Our starting design is a nanobody modelled against the ribonuclease VapC from Betaproteobacteria. Every structure and binding effect here is inferred by computation, not observed in an experiment.

Target: MGTSGKRPPSPRTRKTTAVARLWGGLRDGDLVVVDAAPLIYLLDDHPEFAPAFVGLFDLQADGKVQIAISTIAMAEVLAGPFKHGKDVLAKRYEKELANFEVVPVSQEIAVTAARLRASTGLRLPDAIQAATTLEVGAVALVTHDRDFSRLAGLRVILGEPGQHEARN

Starting nanobody: EVQLVESGGGVVQPGGSLRLSCVASRITIRRRAMAWYRQTPGNQRDWLATITGVGTAKYADSVKGRFTVSRDNAKNTVYLQMNSLRPEDTALYYCRDVRDDYWGQGTLVTVSS

Predicted starting complex, target first:
């Protein structure tokens, strides 16, 4: 008799690599929240920064991953075109953004954002992005802002060098 | 330890319906995105549907219009209603917690005459 008795096998949830890893280490069916900067880079076709994020948007277009965005990110994206009097461009960007899951700032998101801001010092728009990520249950926040790395329990993806590989 | 336990699988004729359940323990599904996948032998698991922590749902093109995902946070349970079933829907069906990558053991659905 060993020092610990045999136990019957129990059903266990195990992590697996049976689903292929994609851009950013994401798997088919994953959900991410994207903040304003990667959206702006995509929509403006930014020559330096869009390449780091385009792989994600290709996966979303192929139905492999899902993207949610906060209405705060929408506001930040549209502010530039409106500031320059480009109402037609702003309307086109709004239509393109509507292809993502657009998440309003709910009371629960606002309360979570307040809690995050109090504990981390994040600016309120950033705290709302983080709170949205937590409340929708996304696997990660996709951003170009390294300041989000201060949040414990939130995975942050800063983009990839080359379109098909990302690591935390 | 976190467990996700699927149930409701079985044998059904083409055109029939089944409702799958996924009950979670040791976590609350509130504020979690929960997803359904299926797997046939020799293949990767295919994503079917996700319901977000805020209650919105998305579907793979192959099941859109036939499958409906829903959640009952009070029962800590996610459902997959499958209608108009076809022989190609025969598979092992898995539930997943998207954020933390917990998986259930699966429930078998067989669609045959």
């Amino acid at each position: 008799m060993g020092t610990s008795g045999k136990r019957p096998p129990s059903p266990r949830t195990r992590k697996t690599t049976a689903v292929a890893r994609l851009w950013g280490g994401l798997r088919d069916g994953d959900l991410v929240v994207v903040d304003a900067a990667p959206l702006i880079y995509l929509l403006d076709d930014h020559p330096e920064f869009a390449p780091a994020f385009v792989g994600l948007f290709d996966l979303q277009a192929d139905g492999k991953v899902q993207i949610a965005i906060s209405t705060i990110a929408m506001a930040e994206v549209l502010a530039g075109p409106f500031k320059h009097g480009k109402d037609v461009l702003a309307k086109r960007y709004e239509k393109e953004l509507a292809n993502f899951e657009v998440v309003p700032v709910s009371q629960e998101i606002a309360v979570t954002a307040a809690r995050l801001r109090a504990s981390t010092g994040l600016r309120l728009p950033d705290a709302i992005q983080a709170a949205t990520t937590l409340e929708v249950g996304a696997v990660a926040l996709v951003t170009h802002d390294r300041d989000f790395s201060r949040l414990a329990g939130l995975r942050v993806i800063l983009g990839e060098p080359g379109q098909h590989e990302a690591r935390n | 330890e976190v467990q996700l336990v699927e149930s409701g699988g079985g044998v059904v004729q083409p055109g029939g319906s089944l409702r799958l359940s996924c009950v979670a323990s040791r976590i609350t599904i509130r504020r979690r995105a929960m997803a359904w996948y299926r797997q046939t032998p020799g293949n990767q698991r295919d994503w079917l549907a996700t319901i977000t922590g805020v209650g919105t749902a998305k579907y793979a093109d192959s099941v859109k219009g036939r499958f409906t995902v829903s959640r009952d946070n009070a029962k800590n349970t996610v459902y997959l209603q499958m209608n108009s079933l076809r022989p190609e829907d025969t598979a092992l069906y898995y539930c997943r917690d998207v954020r933390d990558d917990y998986w259930g053991q699966g429930t078998l659905v067989t669609v045959s005459s």

Numbering runs sequentially along each chain, without an antibody scheme. In CDR1, R31 forms a salt bridge with the target's helical E135. In CDR2, G53 makes a backbone hydrogen bond to target V136, while T56 and K58 meet the target's strand residues E101 and Q66. Framework residues Y37 and W47 lie against the target loop around D28. On that same loop, target D30 and R27 pair with CDR3's R96 and D101, respectively.

## Design 1

G53→T with T56→R is expected to reduce affinity relative to the start, our first baseline. R56 trades a hydrogen bond to target E101 for a salt bridge. T53 touches target E135 and V136, but the backbone bond to V136 gives way to a bond with E135's backbone. The nanobody shifts, and its T52 and V54 lose their hydrophobic contacts, possibly because position 53 has little room for a side chain.

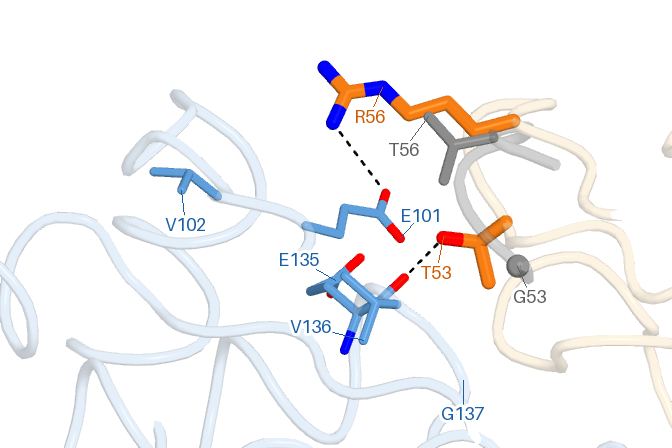
G53→T and T56→R near target E101, E135 and V136, with old side chains gray, new ones orange and target residues blue. The close-ups each come from a single predicted structure, whose polar contacts are dashed; a bond that most other predictions lack is treated as absent in the text.

## Design 2

Next come V54→L, R99→I and Y102→F, which together are expected to weaken binding. L54 reaches target E135 as well as V136, I99 settles against target G137, and F102 gives up the tyrosine's contact with target T13. As the nanobody moves, its R30 gains a salt bridge to target E108, and A33 a backbone bond to target G137. These mostly added contacts do not explain the decline.

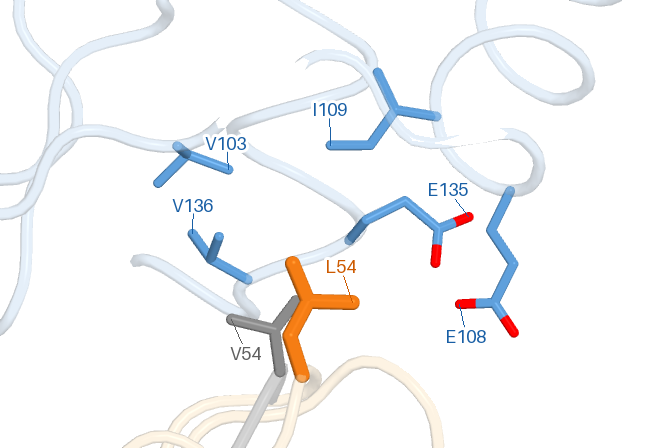
V54→L beside target V103, E135 and V136.

## Design 3

With T56→G, R96→S and V98→S, expected affinity falls sharply. No reliable placement emerges, so we can only consider what is removed: T56's hydrogen bond to target E101, R96's salt bridge to target D30, and V98's marginal contacts. We cannot apportion the loss among them.

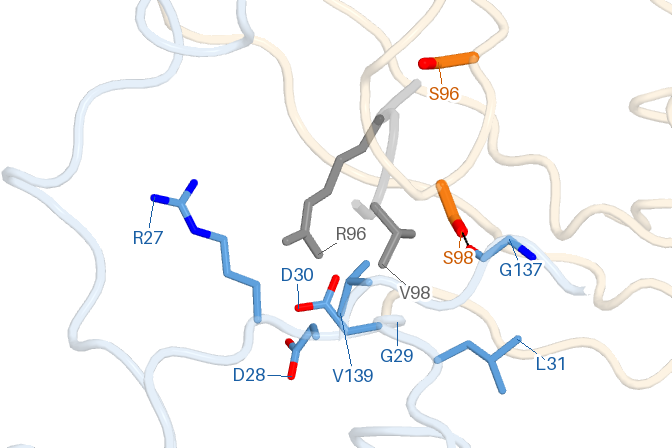
V98→S and R96→S near target R27, D30 and L31.

## Design 4

Combining T52→S, G53→F and R96→N is expected to reduce affinity greatly, and leaves the binding arrangement uncertain. In the baseline, T52 touches target L31, G53 bonds to target V136, and R96 pairs with target D30. A bulky ring could crowd the backbone contact, and asparagine cannot supply the charge, but neither effect is isolated.

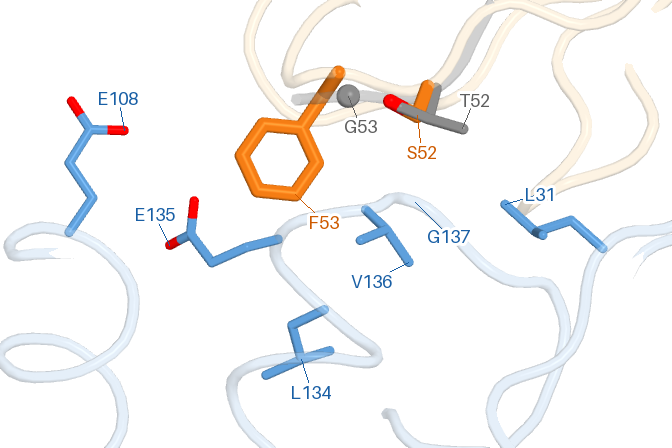
G53→F and T52→S, overlaid on the baseline pose, near target L31, E135 and V136.

## Design 5

For R31→Q, R96→G and R99→M, we expect much weaker binding. The model finds no convincing way to dock this nanobody. Three positive charges disappear, including the partners of target E135 and D30, which is plausibly costly against such an acidic surface.

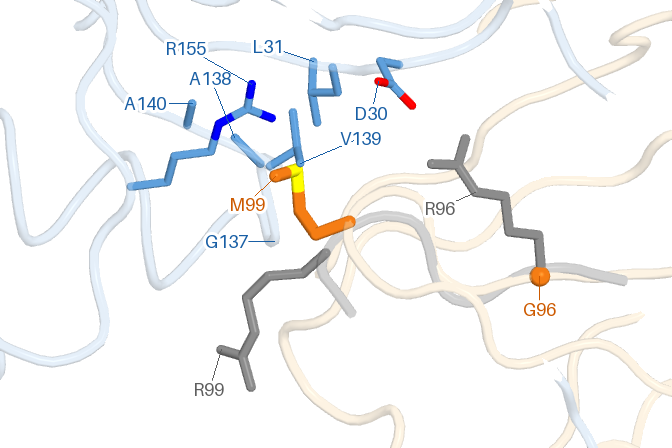
R99→M and R96→G, superimposed on the baseline pose, near target D30, G137 and V139.

## Design 6

T52→S alone is expected to enhance affinity, and becomes the baseline. Threonine rested against target L31; serine instead hydrogen-bonds to target E101 as the nanobody repositions. Dropping a methyl group while keeping the hydroxyl may let CDR2 sit more comfortably against the strands.

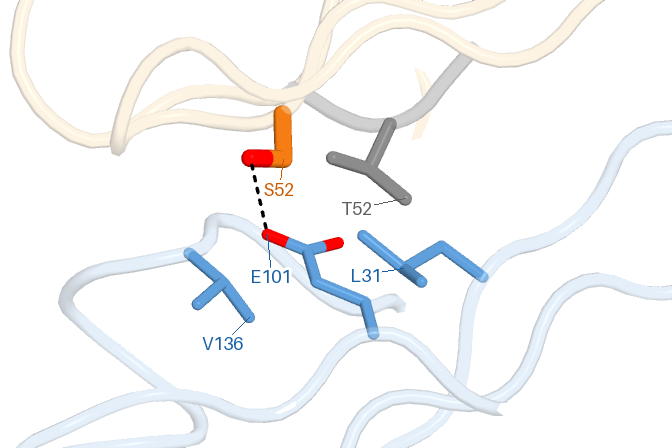
T52→S among target L31, E101 and V136.

## Design 7

The single mutation R99→N is expected to lower affinity substantially. Arginine only grazed target L134 and the loop from G137 to V139, whereas asparagine lies against G137 and hydrogen-bonds to the backbone of G137 and A138. The contacts look richer, so they leave this result unexplained.

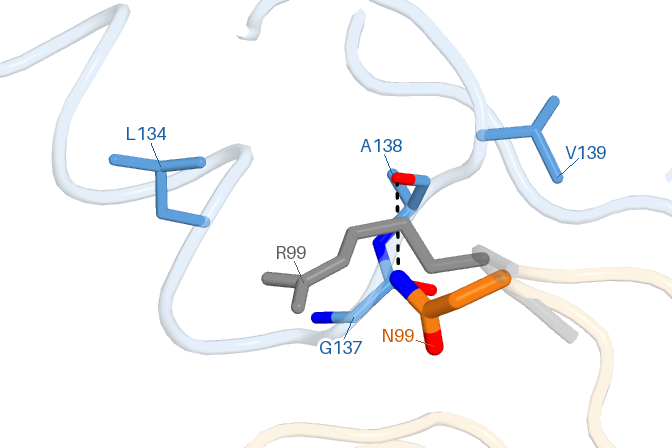
R99→N beside target L134, G137, A138 and V139.

## Design 8

Together, S52→G, R96→S and V98→I bring a large drop in expected affinity. The complex is too uncertain to read new contacts from. Glycine cannot offer S52's hydroxyl to target E101, and serine cannot replace R96's salt bridge to target D30. V98 had only brushed the target.

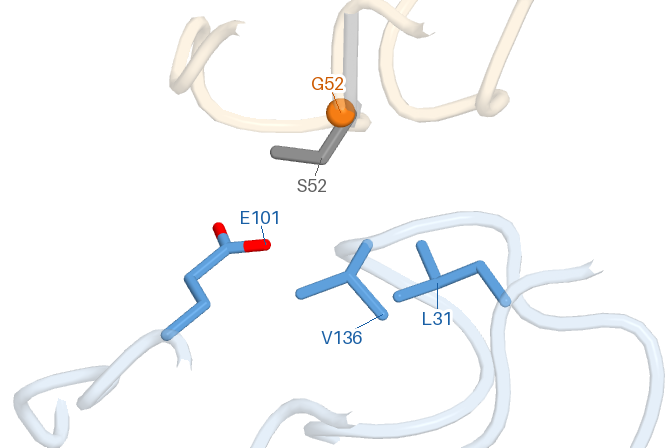
S52→G, laid over the baseline pose, near target L31, E101 and V136.

## Design 9

Pairing T56→V with K58→H is expected to strengthen binding, and we carry both forward. V56 still rests against target E101 but gives up threonine's hydrogen bond. H58 keeps lysine's contact with target Q66 and adds hydrogen bonds to both Q66 and E101. Histidine's compact ring, with two nitrogens, may suit bridging these strand residues, although the mutations are not tested separately.

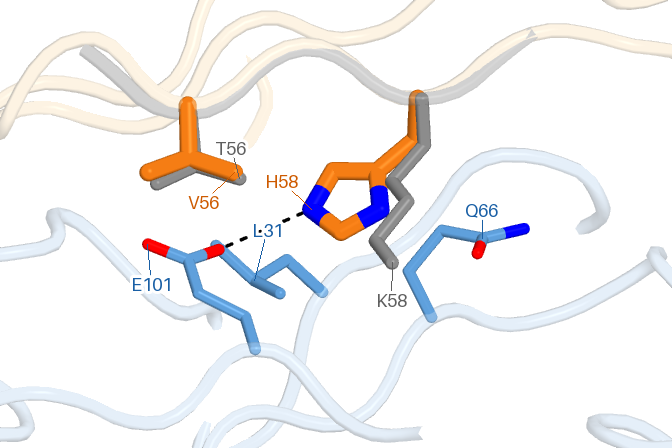
K58→H and T56→V near target Q66 and E101, with the previous binder overlaid on the new pose.

## Design 10

On its own, R96→N is expected to reduce affinity severely. Arginine formed a salt bridge with target D30 despite lying near the positive target R27. Asparagine removes that repulsion and even hydrogen-bonds to R27, but loses D30. The salt bridge apparently outweighs both benefits, which also fits the earlier designs that replace R96.

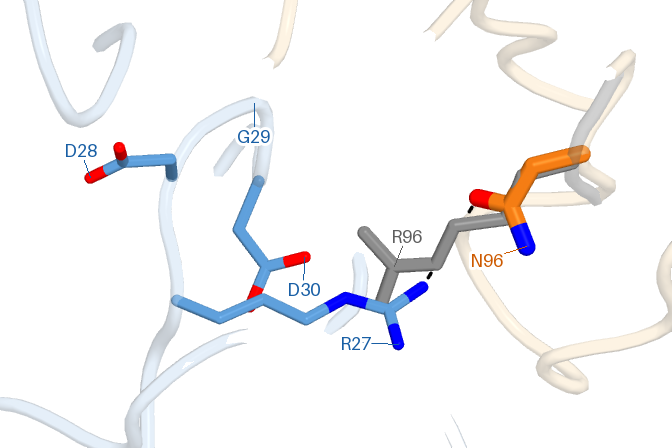
R96→N beside target R27 and D30.

## Design 11

V98→P with R99→G leaves expected affinity essentially unchanged, so the baseline stays. Proline loosens valine's contact with target D30, and glycine just skims target V139. The nanobody shifts, and its R30 loses the baseline's salt bridge to target E108. Since arginine can go in this setting, lost charge alone seems an incomplete explanation for R99→N.

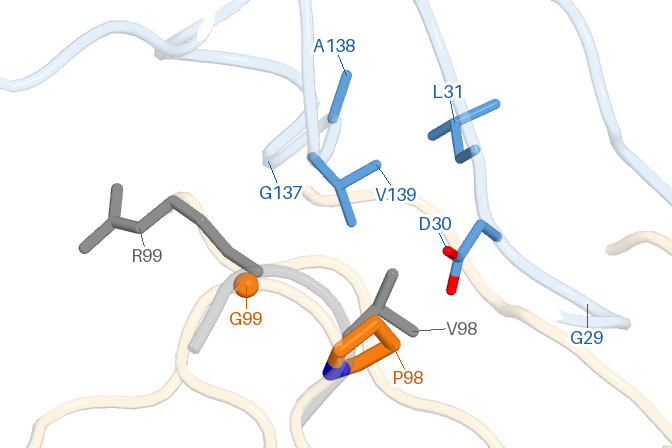
V98→P and R99→G near target D30, G137 and V139.

## Design 12

The reversion S52→T is expected to weaken binding. Threonine keeps the hydrogen bond to target E101 and adds close contact with that residue and target L31. Serine's advantage therefore seems to go beyond the bond itself, perhaps to its smaller, unbranched shape.

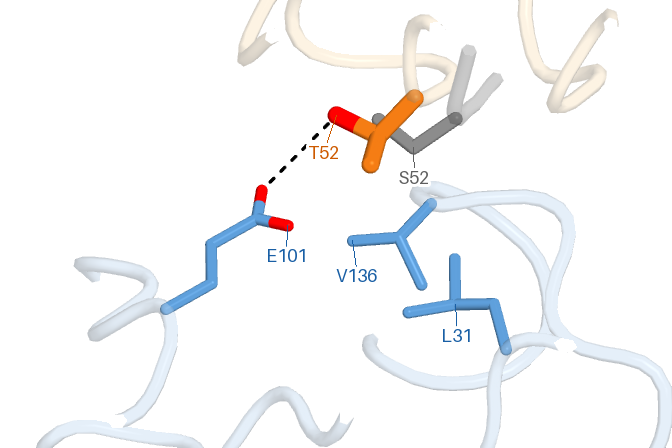
S52→T near target L31 and E101.

## Design 13

The trio T28→S, V54→L and V98→P is expected to enhance affinity, giving a new baseline. Neither residue at binder position 28 engages the target consistently, and P98 loosens the contact with target D30. Where valine touched only target V136, L54 also reaches V103 and E135. With the nanobody repositioned, its A33 gains a backbone bond to target G137, and R45 meets target A18. Leucine's wider hydrophobic reach is a plausible contributor, but it also appears in the weaker design 2, so context seems to matter.

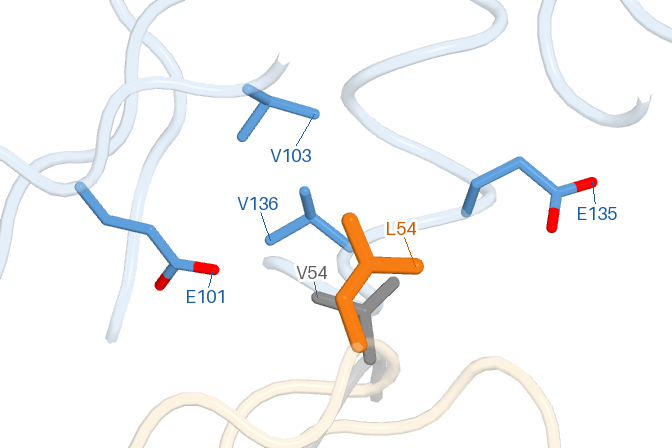
V54→L among target V103, E135 and V136.

## Design 14

With R96→K, D101→Y and Y102→E, a steep loss of affinity is expected. None of the new residues holds a lasting target contact, so the salt bridges to target D30 and R27 both vanish, even though lysine remains positive. The nanobody moves and its R99 meets target V139, but A33 loses its bond to target G137, and Y37 lets go of target V19 and D28. The paired charges may help hold the wider interface in place.

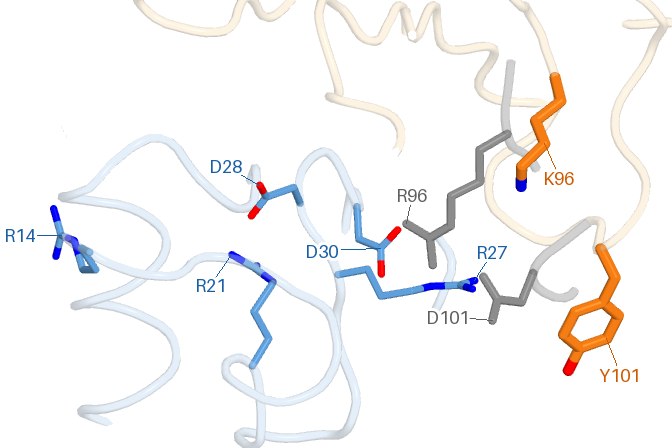
R96→K and D101→Y near target R27, D28 and D30.

## Design 15

H58→N, P98→V and D100→E are expected to reduce affinity markedly, and yield no dependable model of the complex. In the baseline, D100 has no consistent target partner and P98 makes only glancing contacts, while H58 bonds to target Q66 and E101. Since V98 was tolerated earlier, losing histidine is a reasonable suspect, though unproven.

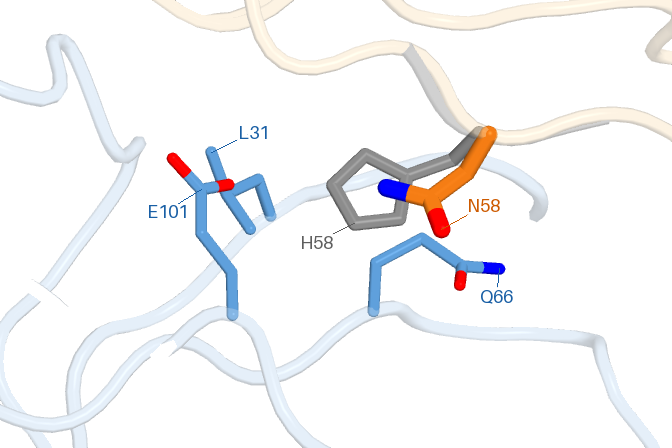
H58→N, placed on the baseline pose, near target L31, Q66 and E101.

## What this target wants

The best overall is design 13, carrying T28→S, T52→S, V54→L, T56→V, K58→H and V98→P. Its interface is confidently modelled, and its expected affinity is far above the start's.

Final nanobody: EVQLVESGGGVVQPGGSLRLSCVASRISIRRRAMAWYRQTPGNQRDWLATISGLGVAHYADSVKGRFTVSRDNAKNTVYLQMNSLRPEDTALYYCRDPRDDYWGQGTLVTVSS

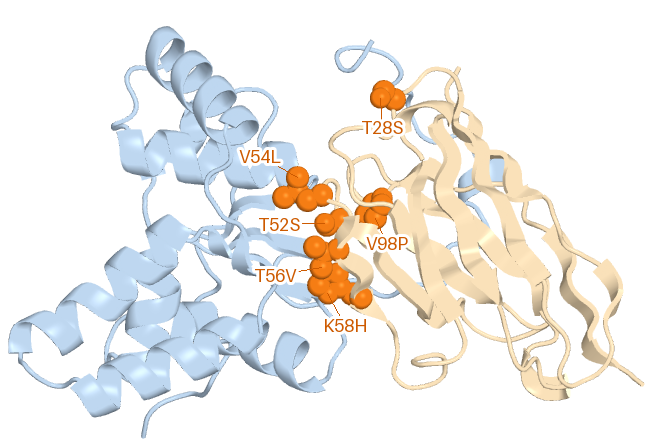
The final complex, with target pale blue, binder pale orange and side chains that differ from the start as orange spheres.

The predictions favor complementary charges at two sites. Binder R96 and D101 pair with target D30 and R27, with the clearest evidence for arginine at 96. Binder R30 and R31 meet the acidic helical residues E108 and E135 of the target, though their contributions are not isolated.

In CDR2, they favor a small hydroxyl at 52 facing target E101 and, less conclusively, glycine at 53 for the backbone bond to target V136. The best combination also has leucine at 54 over target V103 and V136, valine at 56 against target E101, and histidine at 58 bridging target Q66 and E101. Binder A33 bonds to the backbone of target G137, while the framework aromatics Y37, W47 and W103 cover the target loops around V19 and D28.

The predictions argue against replacing binder R96, threonine at 52, asparagine at 99 and, more tentatively, added bulk at 53. Extra contacts alone are a poor guide here, since several designs gain them and still lose expected affinity.